Engineer: What surface of the target does the binder cover?

Analyst: A patch of helices, strands and loops that mixes aromatic and acidic side chains, on a Weissella YafQ family toxin from a type II toxin-antitoxin system. All structures and binding outcomes here are computed, not measured.

Engineer: The target sequence is MYEIKFSKRFLKDIDNLQFDFNLSQQEIRMAKNEIFDAVDMLAENGTLPAEYFDHELKERPWVGFNEFHVFSDLLVVYFRIDAKQRIRMVRIRNHSNLRQGEE

The binder, a nanobody, starts as EVQLVESGGGLVQPGGSLRLSCAASGYTFSSLILGWYRQAPGKGREFVAAISIVDLPAYADSVKGRFTISRDNSKNTVYLQMNSLRAEDTAVYYCAAGRTVSPANKYWGQGTQVTVSS

Computed backbone of the complex, before any changes:
């Protein structure tokens, strides 16, 4: 079982889903549900079902981080510290934000 | 309402190949996550493959290296190329499309039968 830590930036991304991704209220509810369902699976199993497209990021500045997909073009970035059985939720972004790295 | 129609199923010998297609009407695939699921007799529906809106594929471990998912947005169609087929691949194959990875919000096709038998 993994301990989950939420960065402040991740929590801010959650609060800003409407404005950052132009989502309706229903889409915000669906996205949040899917994000936290995935977080529960990571906590329980340390892994996600393949449908989430979970993969390691290979380009700077995200080398060593993982991302998975929710809601078509929403990506959740997290970092694993397997030696401590800890996962840190880092960001929510779309594909164009990943090209630039941070944020 | 979105309608998904699978085709390309049939009877094939072990080691053979089939190509499944799923065409959509009433909606555009380009903003959707597309996938294939299958259900063998007496078993639950299981994930086979999916492809994201940026063509990133995902596969069940049991089909990696043998199956390839692809999409053609200009034809509103998703494909599953199935190579090196085995008896355990026998199932009804379902096309799925949705804006989320959650199965609760997907559109589903009627299914197409794939039978791998000597």
């Amino acid at each position: 079982m993994y301990e989950i830590k939420f960065s402040k930036r991740f929590l801010k991304d959650i609060d800003n889903l409407q404005f950052d991704f132009n989502l309706s209220q229903q889409e915000i509810r669906m996205a949040k549900n899917e994000i936290f369902d995935a977080v529960d699976m990571l906590a329980e199993n340390g892994t996600l079902p393949a449908e989430y497209f979970d993969h390691e990021l290979k380009e700077r500045p995200w080398v060593g981080f993982n991302e998975f997909h929710v809601f078509s073009d929403l990506l959740v970035v997290y970092f694993r510290i397997d030696a401590k059985q800890r996962i840190r939720m880092v960001r929510i972004r779309n594909h164009s934000n990943l090209r630039q790295g941070e944020e | 309402e979105v309608q998904l129609v699978e085709s390309g199923g049939g009877l094939v010998q072990p080691g053979g190949s089939l190509r499944l297609s799923c065409a959509a009407s009433g909606y555009t695939f380009s903003s959707l996550i597309l996938g294939w699921y299958r259900q063998a007799p007496g078993k639950g529906r299981e994930f086979v493959a999916a492809i994201s809106i940026v063509d990133l594929p995902a596969y069940a471990d049991s089909v990696k290296g043998r199956f390839t998912i692809s999409r053609d947005n200009s034809k509103n169609t998703v494909y599953l190329q199935m190579n090196s087929l085995r008896a355990e691949d026998t199932a009804v194959y379902y096309c799925a499309a949705g804006r989320t990875v959650s199965p609760a919000n997907k559109y589903w096709g009627q299914g197409t039968q794939v039978t791998v038998s000597s």

Numbering runs sequentially along each chain, not by an antibody scheme. Swaps are always in the binder, and the parent sequence is the best design so far.

Binder L56 in CDR2 rests on target F53, and V101 in CDR3 on target E51 and Y52. Would one expect L56→R with V101→I to bind less well than the parent sequence?

Analyst: No, comparable binding is expected, so neither is kept. R56 retains target F53 and reaches H55, while I101 adds packing and a backbone hydrogen bond to target E34. The extra contacts bring no evident gain.

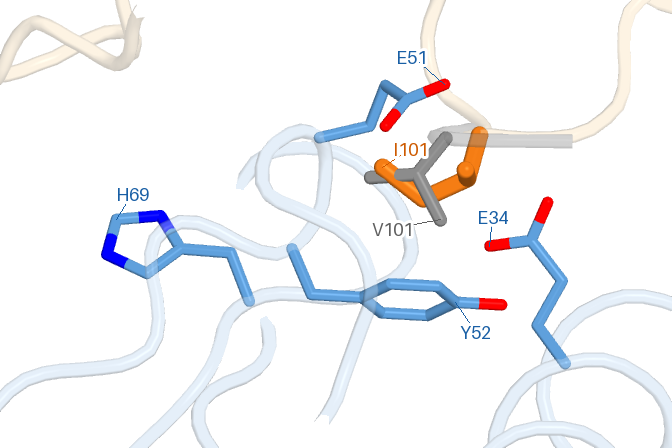
V101→I beside target E34, E51, Y52 and H69, with the old side chain gray, the new one orange and target residues blue. Throughout, dashed lines are the polar contacts of just the one model drawn; a bond that most other predictions lack is treated as absent in the text.

Engineer: In CDR2, binder A50 touches target F53, and V54 touches target H95. How does A50→I with V54→Y compare?

Analyst: Its predicted affinity closely matches the parent's, and the parent stays. I50 adds target E51 and Y54 hydrogen-bonds to target D73. However, binder I33 loses target F53 and binder F47 loses target A50, so gains and losses may cancel.

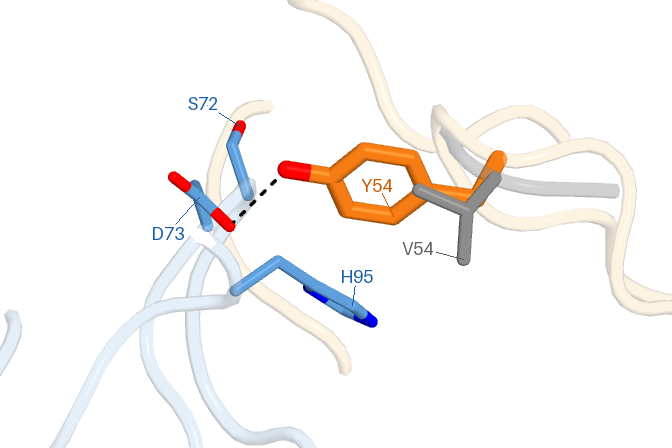
V54→Y near target S72, D73 and H95.

Engineer: Binder L34 in CDR1 and K106 in CDR3 have no steady target contact. Does L34→M with K106→L outperform the parent sequence?

Analyst: No, predicted binding is on par, and neither carries forward. The new residues also lack steady contacts, which probably explains the indifference.

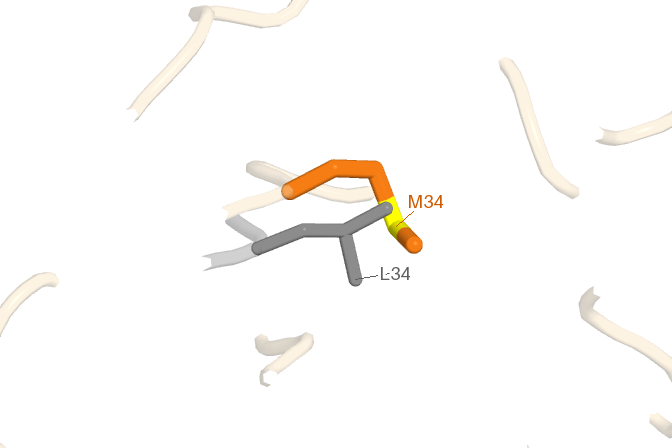
L34→M, with no target residue close enough to draw.

Engineer: In CDR2, binder I51 grazes target F53, and A58 lies against target A50 and F53. Is binding preserved with I51→Y and A58→M?

Analyst: No, it is predicted to fall sharply, and both are dropped. The binder has no reliable placement, so there are no new contacts to read. Larger side chains might crowd the interface or disturb CDR2, but neither swap can be singled out.

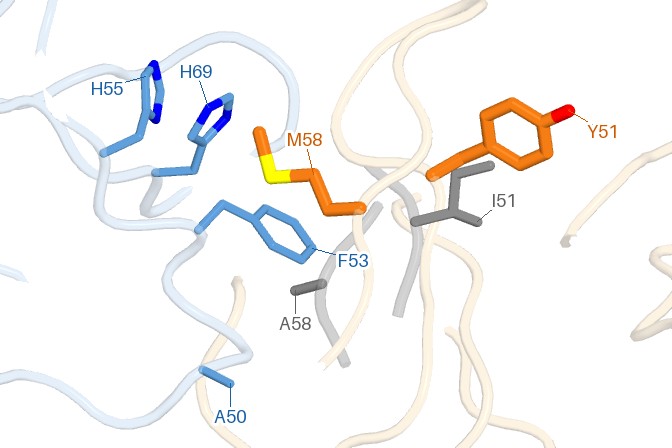
A58→M and I51→Y near target A50, F53, H55 and H69.

Engineer: Binder S31 in CDR1 makes a backbone hydrogen bond to target S72, and S52 in CDR2 touches target F53. Would S31→D with S52→T hold the target more firmly?

Analyst: Yes, more firmly by prediction, and this becomes the parent sequence. D31 keeps the backbone bond. T52 touches target H69 as well as F53, though binder L56 leaves F53. Threonine's extra methyl might improve the fit, or the new charge might help; this design cannot separate them.

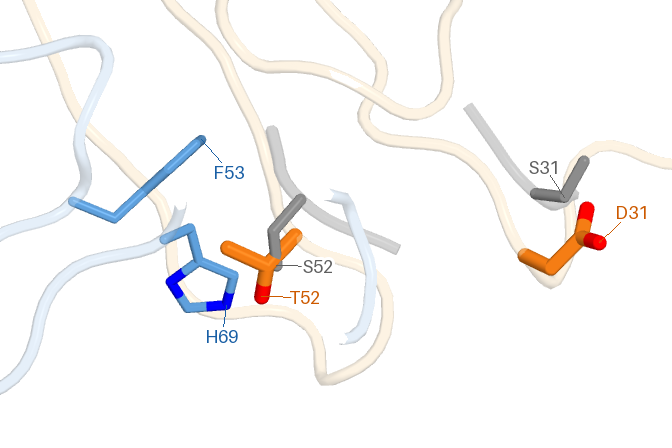
S52→T and S31→D, shown with target F53 and H69.

Engineer: Binder T52 now meets target F53 and H69, while R99 in CDR3 bonds backbone to backbone with target S72. Would one expect weaker binding from T52→V with R99→Y?

Analyst: Yes, weaker binding is expected, so the parent stands. V52 adds target S72. Y99 hydrogen-bonds to target E27 and lies against M30 and F71, but its backbone pairing with S72 is gone, as is binder D31's bond there. Those losses, or losing the hydroxyl at binder position 52, may outweigh the new contacts.

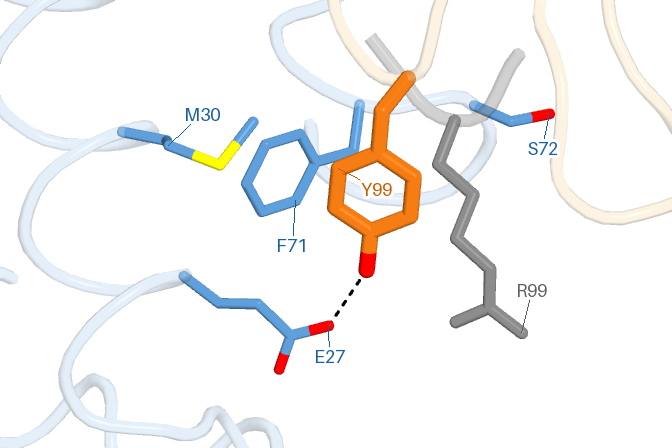
R99→Y among target E27, M30, F71 and S72.

Engineer: In CDR1, binder L32 only brushes target S72, and I33 sits against target F53 and S72. How does L32→G with I33→V compare?

Analyst: It falls short in predicted affinity and is set aside. Both positions keep their contacts, but binder D31 loses its bond to target S72, and binder T52 loses target H69. Smaller side chains, especially flexible glycine, may leave the loop less well supported.

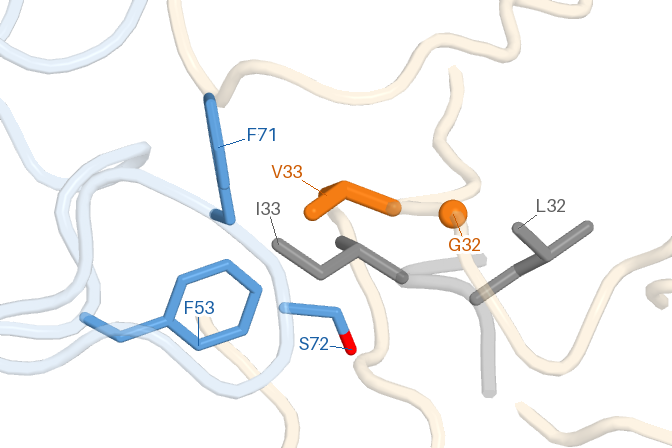
I33→V and L32→G near target F53, F71 and S72.

Engineer: Binder I51 grazes target F53. Binder V101 nestles among target E51, Y52, H69 and V70, pairing backbones with V70. Does I51→V with V101→F outperform the parent sequence?

Analyst: No, it is predicted to bind far worse, with no dependable pose, and is discarded. A phenyl ring may be too large for valine's niche, though the change at binder position 51 could also be responsible.

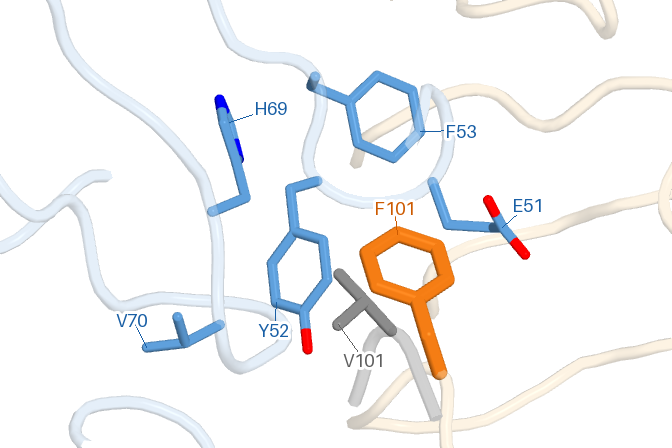
V101→F beside target E51, Y52, F53, H69 and V70.

Engineer: In CDR2, binder A50 contacts target F53, and Y59 hardly reaches target A50. Is binding preserved with A50→V and Y59→N?

Analyst: No, the predicted loss is large, and the parent remains. V50 adds target E51, while binder I33 loses target F53 and binder F47 loses target A50. N59 stays marginal. The earlier design with isoleucine at binder position 50 showed those same losses yet held level, so bulk there is an insufficient explanation. Y59 may support the nanobody's own structure.

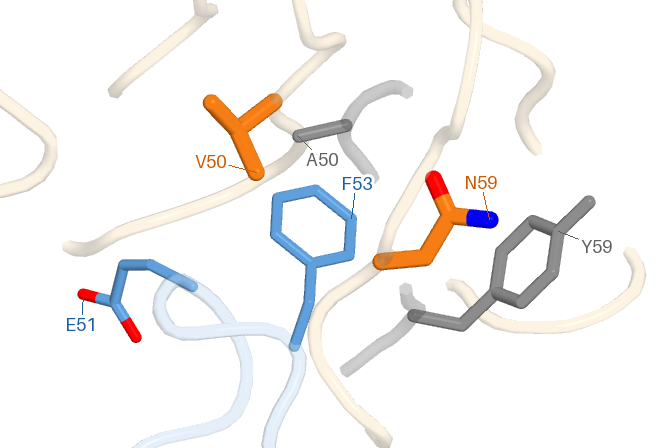
A50→V and Y59→N, shown with target E51 and F53.

Engineer: Binder P57 in CDR2 skims target F53, and R99 pairs backbones with target S72. Would P57→V with R99→L grip more firmly?

Analyst: No, much less firmly in the prediction, so neither is kept. V57 remains peripheral, and L99 only brushes the target. Both the backbone pairing and binder D31's bond to target S72 disappear, as in the R99→Y design. Arginine may help position this stretch, although losing proline's rigidity could matter too.

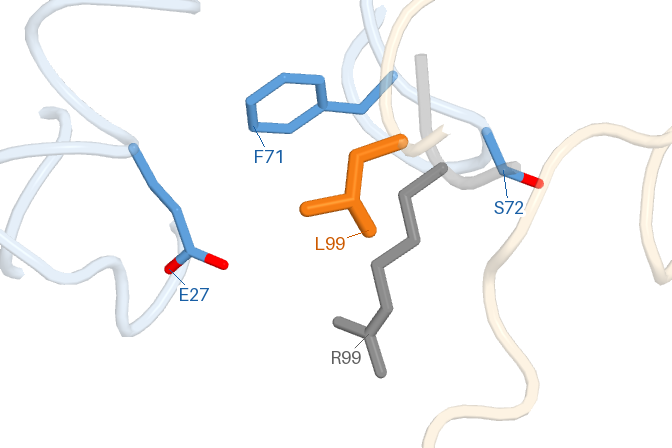
R99→L near target E27, F71 and S72.

Engineer: Binder V54 rests on target H95, and S102 in CDR3 scarcely reaches target E34. Would one expect V54→T with S102→K to bind less well?

Analyst: No, better binding is expected, and both enter the parent sequence. T54 keeps the H95 contact, while K102 forms salt bridges with target E34 and D37. A long, positive side chain suits these acidic helix residues and is the likelier cause, though it is not tested alone.

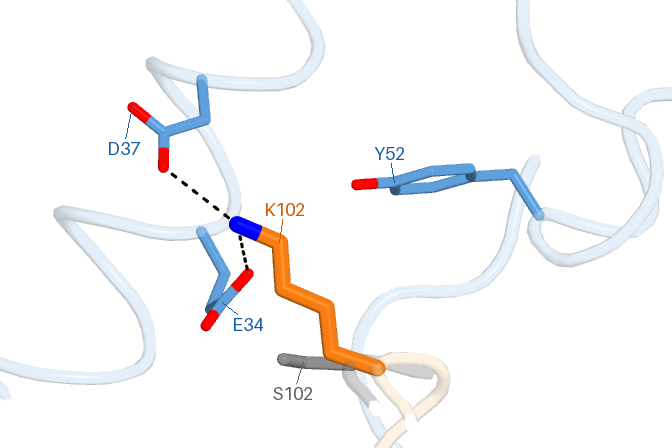
S102→K beside target E34, D37 and Y52.

Engineer: Binder T52 touches target F53 and H69. How does reverting it, T52→S, compare with the parent sequence?

Analyst: Predicted affinity is about the same, and threonine stays. Serine reaches both residues, and binder L56 regains target F53. The methyl seems dispensable here, which weakens it as an explanation for the earlier gain.

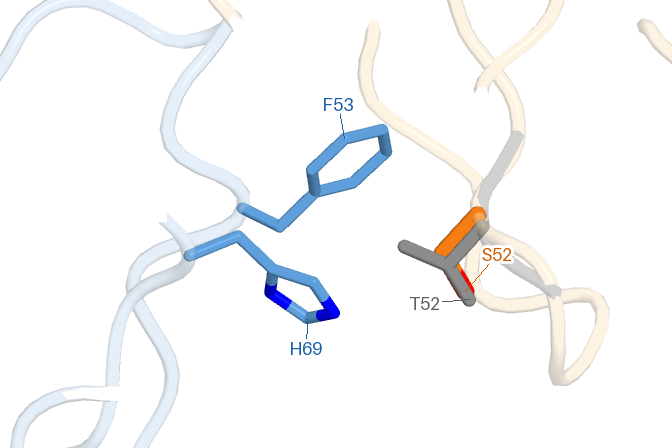
T52→S next to target F53 and H69.

Engineer: From that same threonine against target F53 and H69, does T52→D outperform the parent sequence?

Analyst: Yes, it is predicted to bind better and becomes the new parent. D52 keeps both contacts and hydrogen-bonds to target H69 and H95. As a lone swap it earns the credit, probably because a carboxylate can accept bonds from two histidines, which neither serine nor threonine does here.

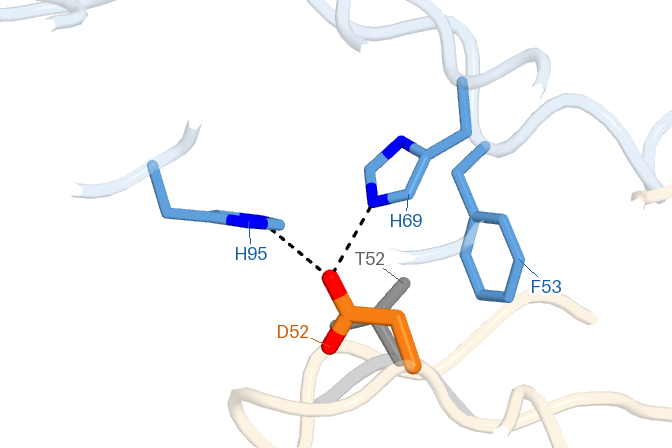
T52→D with target F53, H69 and H95.

Engineer: In CDR2, binder I53 lies against target S72, D73 and H95, and L56 against target F53. Is binding preserved with I53→T and L56→M?

Analyst: No, predicted binding is reduced, and the pair is dropped. T53 only skims target S72 and H95, M56 shifts to target H55, and binder D52 loses its bond to H95. Looser packing at either position could be the cause.

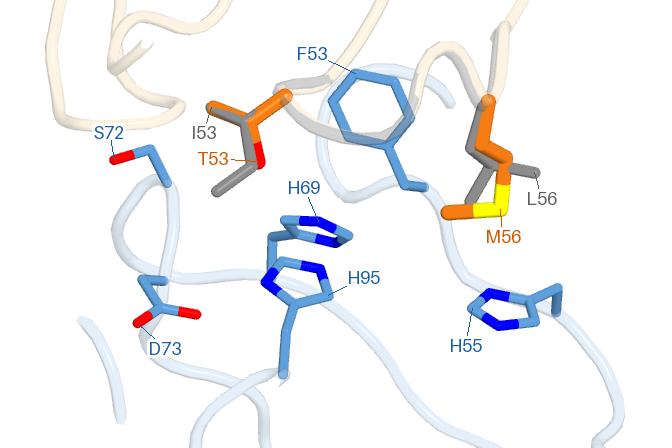
I53→T and L56→M among target F53, H55, H69, S72, D73 and H95.

Engineer: Would I53→T alone, replacing that isoleucine against target S72, D73 and H95, hold more firmly than the parent sequence?

Analyst: No, the modelled hold is weaker, so isoleucine stays. Threonine again loses target D73 and hardly reaches the other two. This swap is enough to do harm, perhaps because threonine is shorter, more polar, or both.

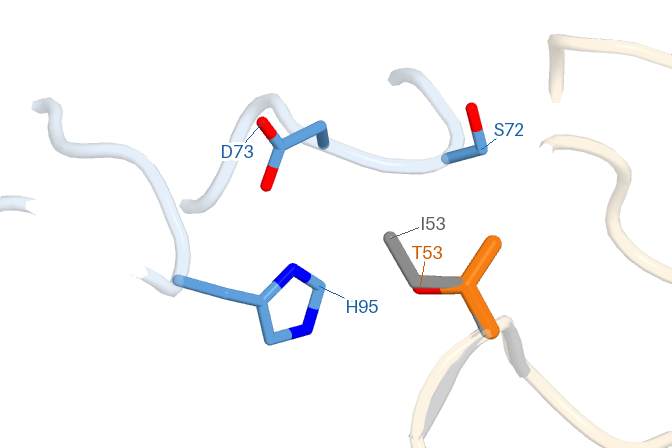
I53→T near target S72, D73 and H95.

Engineer: In CDR3, binder T100 rests on target F71, and V101 sits among target E51, Y52, H69 and V70. Would one expect weaker binding from T100→G with V101→Y?

Analyst: Yes, far weaker binding is expected, and the parent is unchanged. G100 gives up target F71. Y101 keeps its neighbours and hydrogen-bonds to the backbone of target Y52 and H69, but loses its own backbone pairing with V70. Binder D52 also loses its bond to target H95. The ring may displace the loop, or glycine may loosen it.

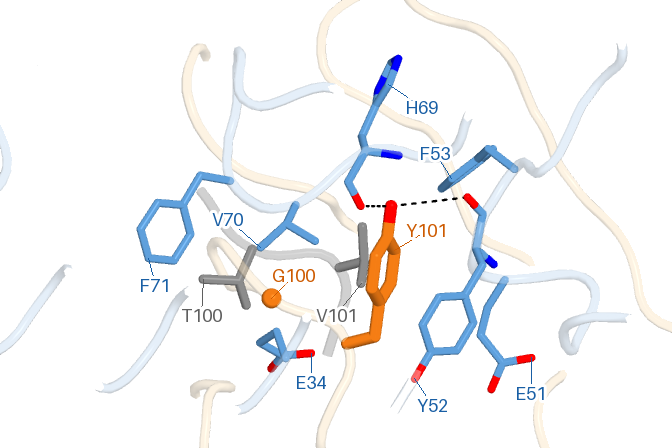
V101→Y and T100→G near target E34, E51, Y52, F53, H69, V70 and F71.

Engineer: Back at binder I53, against target S72, D73 and H95, how does I53→V compare?

Analyst: It falls short of the parent in predicted affinity and is not kept. Valine makes only glancing contact with target S72 and H95, and binder D52 loses its H95 bond. Since nonpolar valine suffers as threonine does, isoleucine's extra reach seems to be what matters.

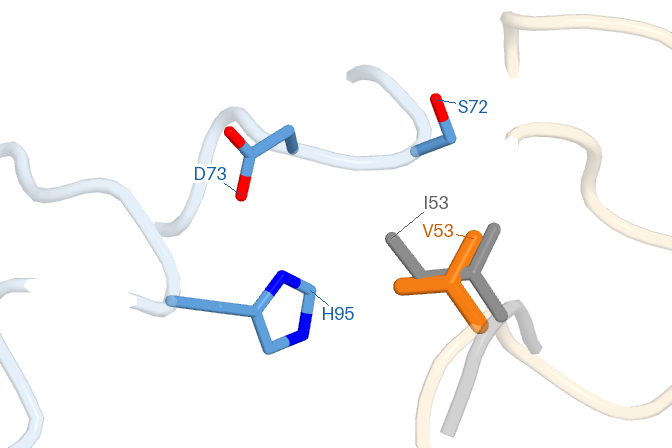
I53→V near target S72, D73 and H95.

Engineer: Which design is best overall?

Analyst: The one carrying S31→D, S52→D, V54→T and S102→K. It is predicted to bind far better than the start, with a confidently modelled interface. Its sequence is EVQLVESGGGLVQPGGSLRLSCAASGYTFSDLILGWYRQAPGKGREFVAAIDITDLPAYADSVKGRFTISRDNSKNTVYLQMNSLRAEDTAVYYCAAGRTVKPANKYWGQGTQVTVSS

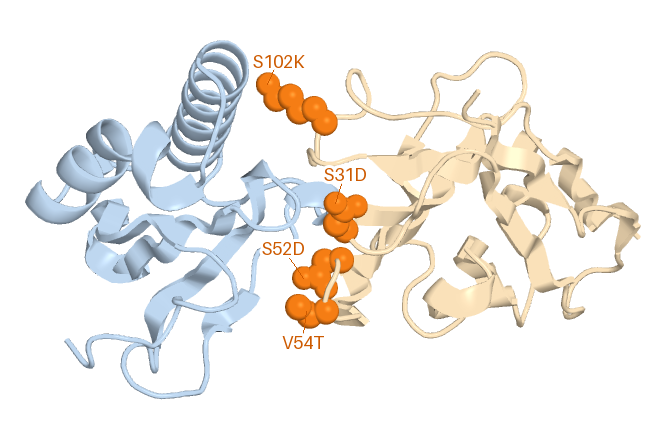
The whole final complex, with the target pale blue, the binder pale orange and side chains that differ from the start as orange spheres.

Engineer: So what does this target want from a binder?

Analyst: The predictions favor aspartate at binder position 52, bonding to target H69 and H95, beside a full-length isoleucine at 53. They also favor lysine at 102 facing target E34 and D37, though that arrives together with T54. Binder I33, A50, L56 and A58 provide nonpolar cover for target F53, and framework F47 covers target A50 and E51. Backbone hydrogen bonds tie binder D31 and R99 to target S72, and a compact V101 to target V70, with binder T100 resting on target F71.

The clearest thing to avoid is shortening binder I53. Evidence from paired swaps also argues against aromatic rings at binder position 101, glycine at 32 or 100, and replacing R99, I51 or Y59. Added contacts alone do not ensure better predicted binding, especially when those backbone bonds are lost.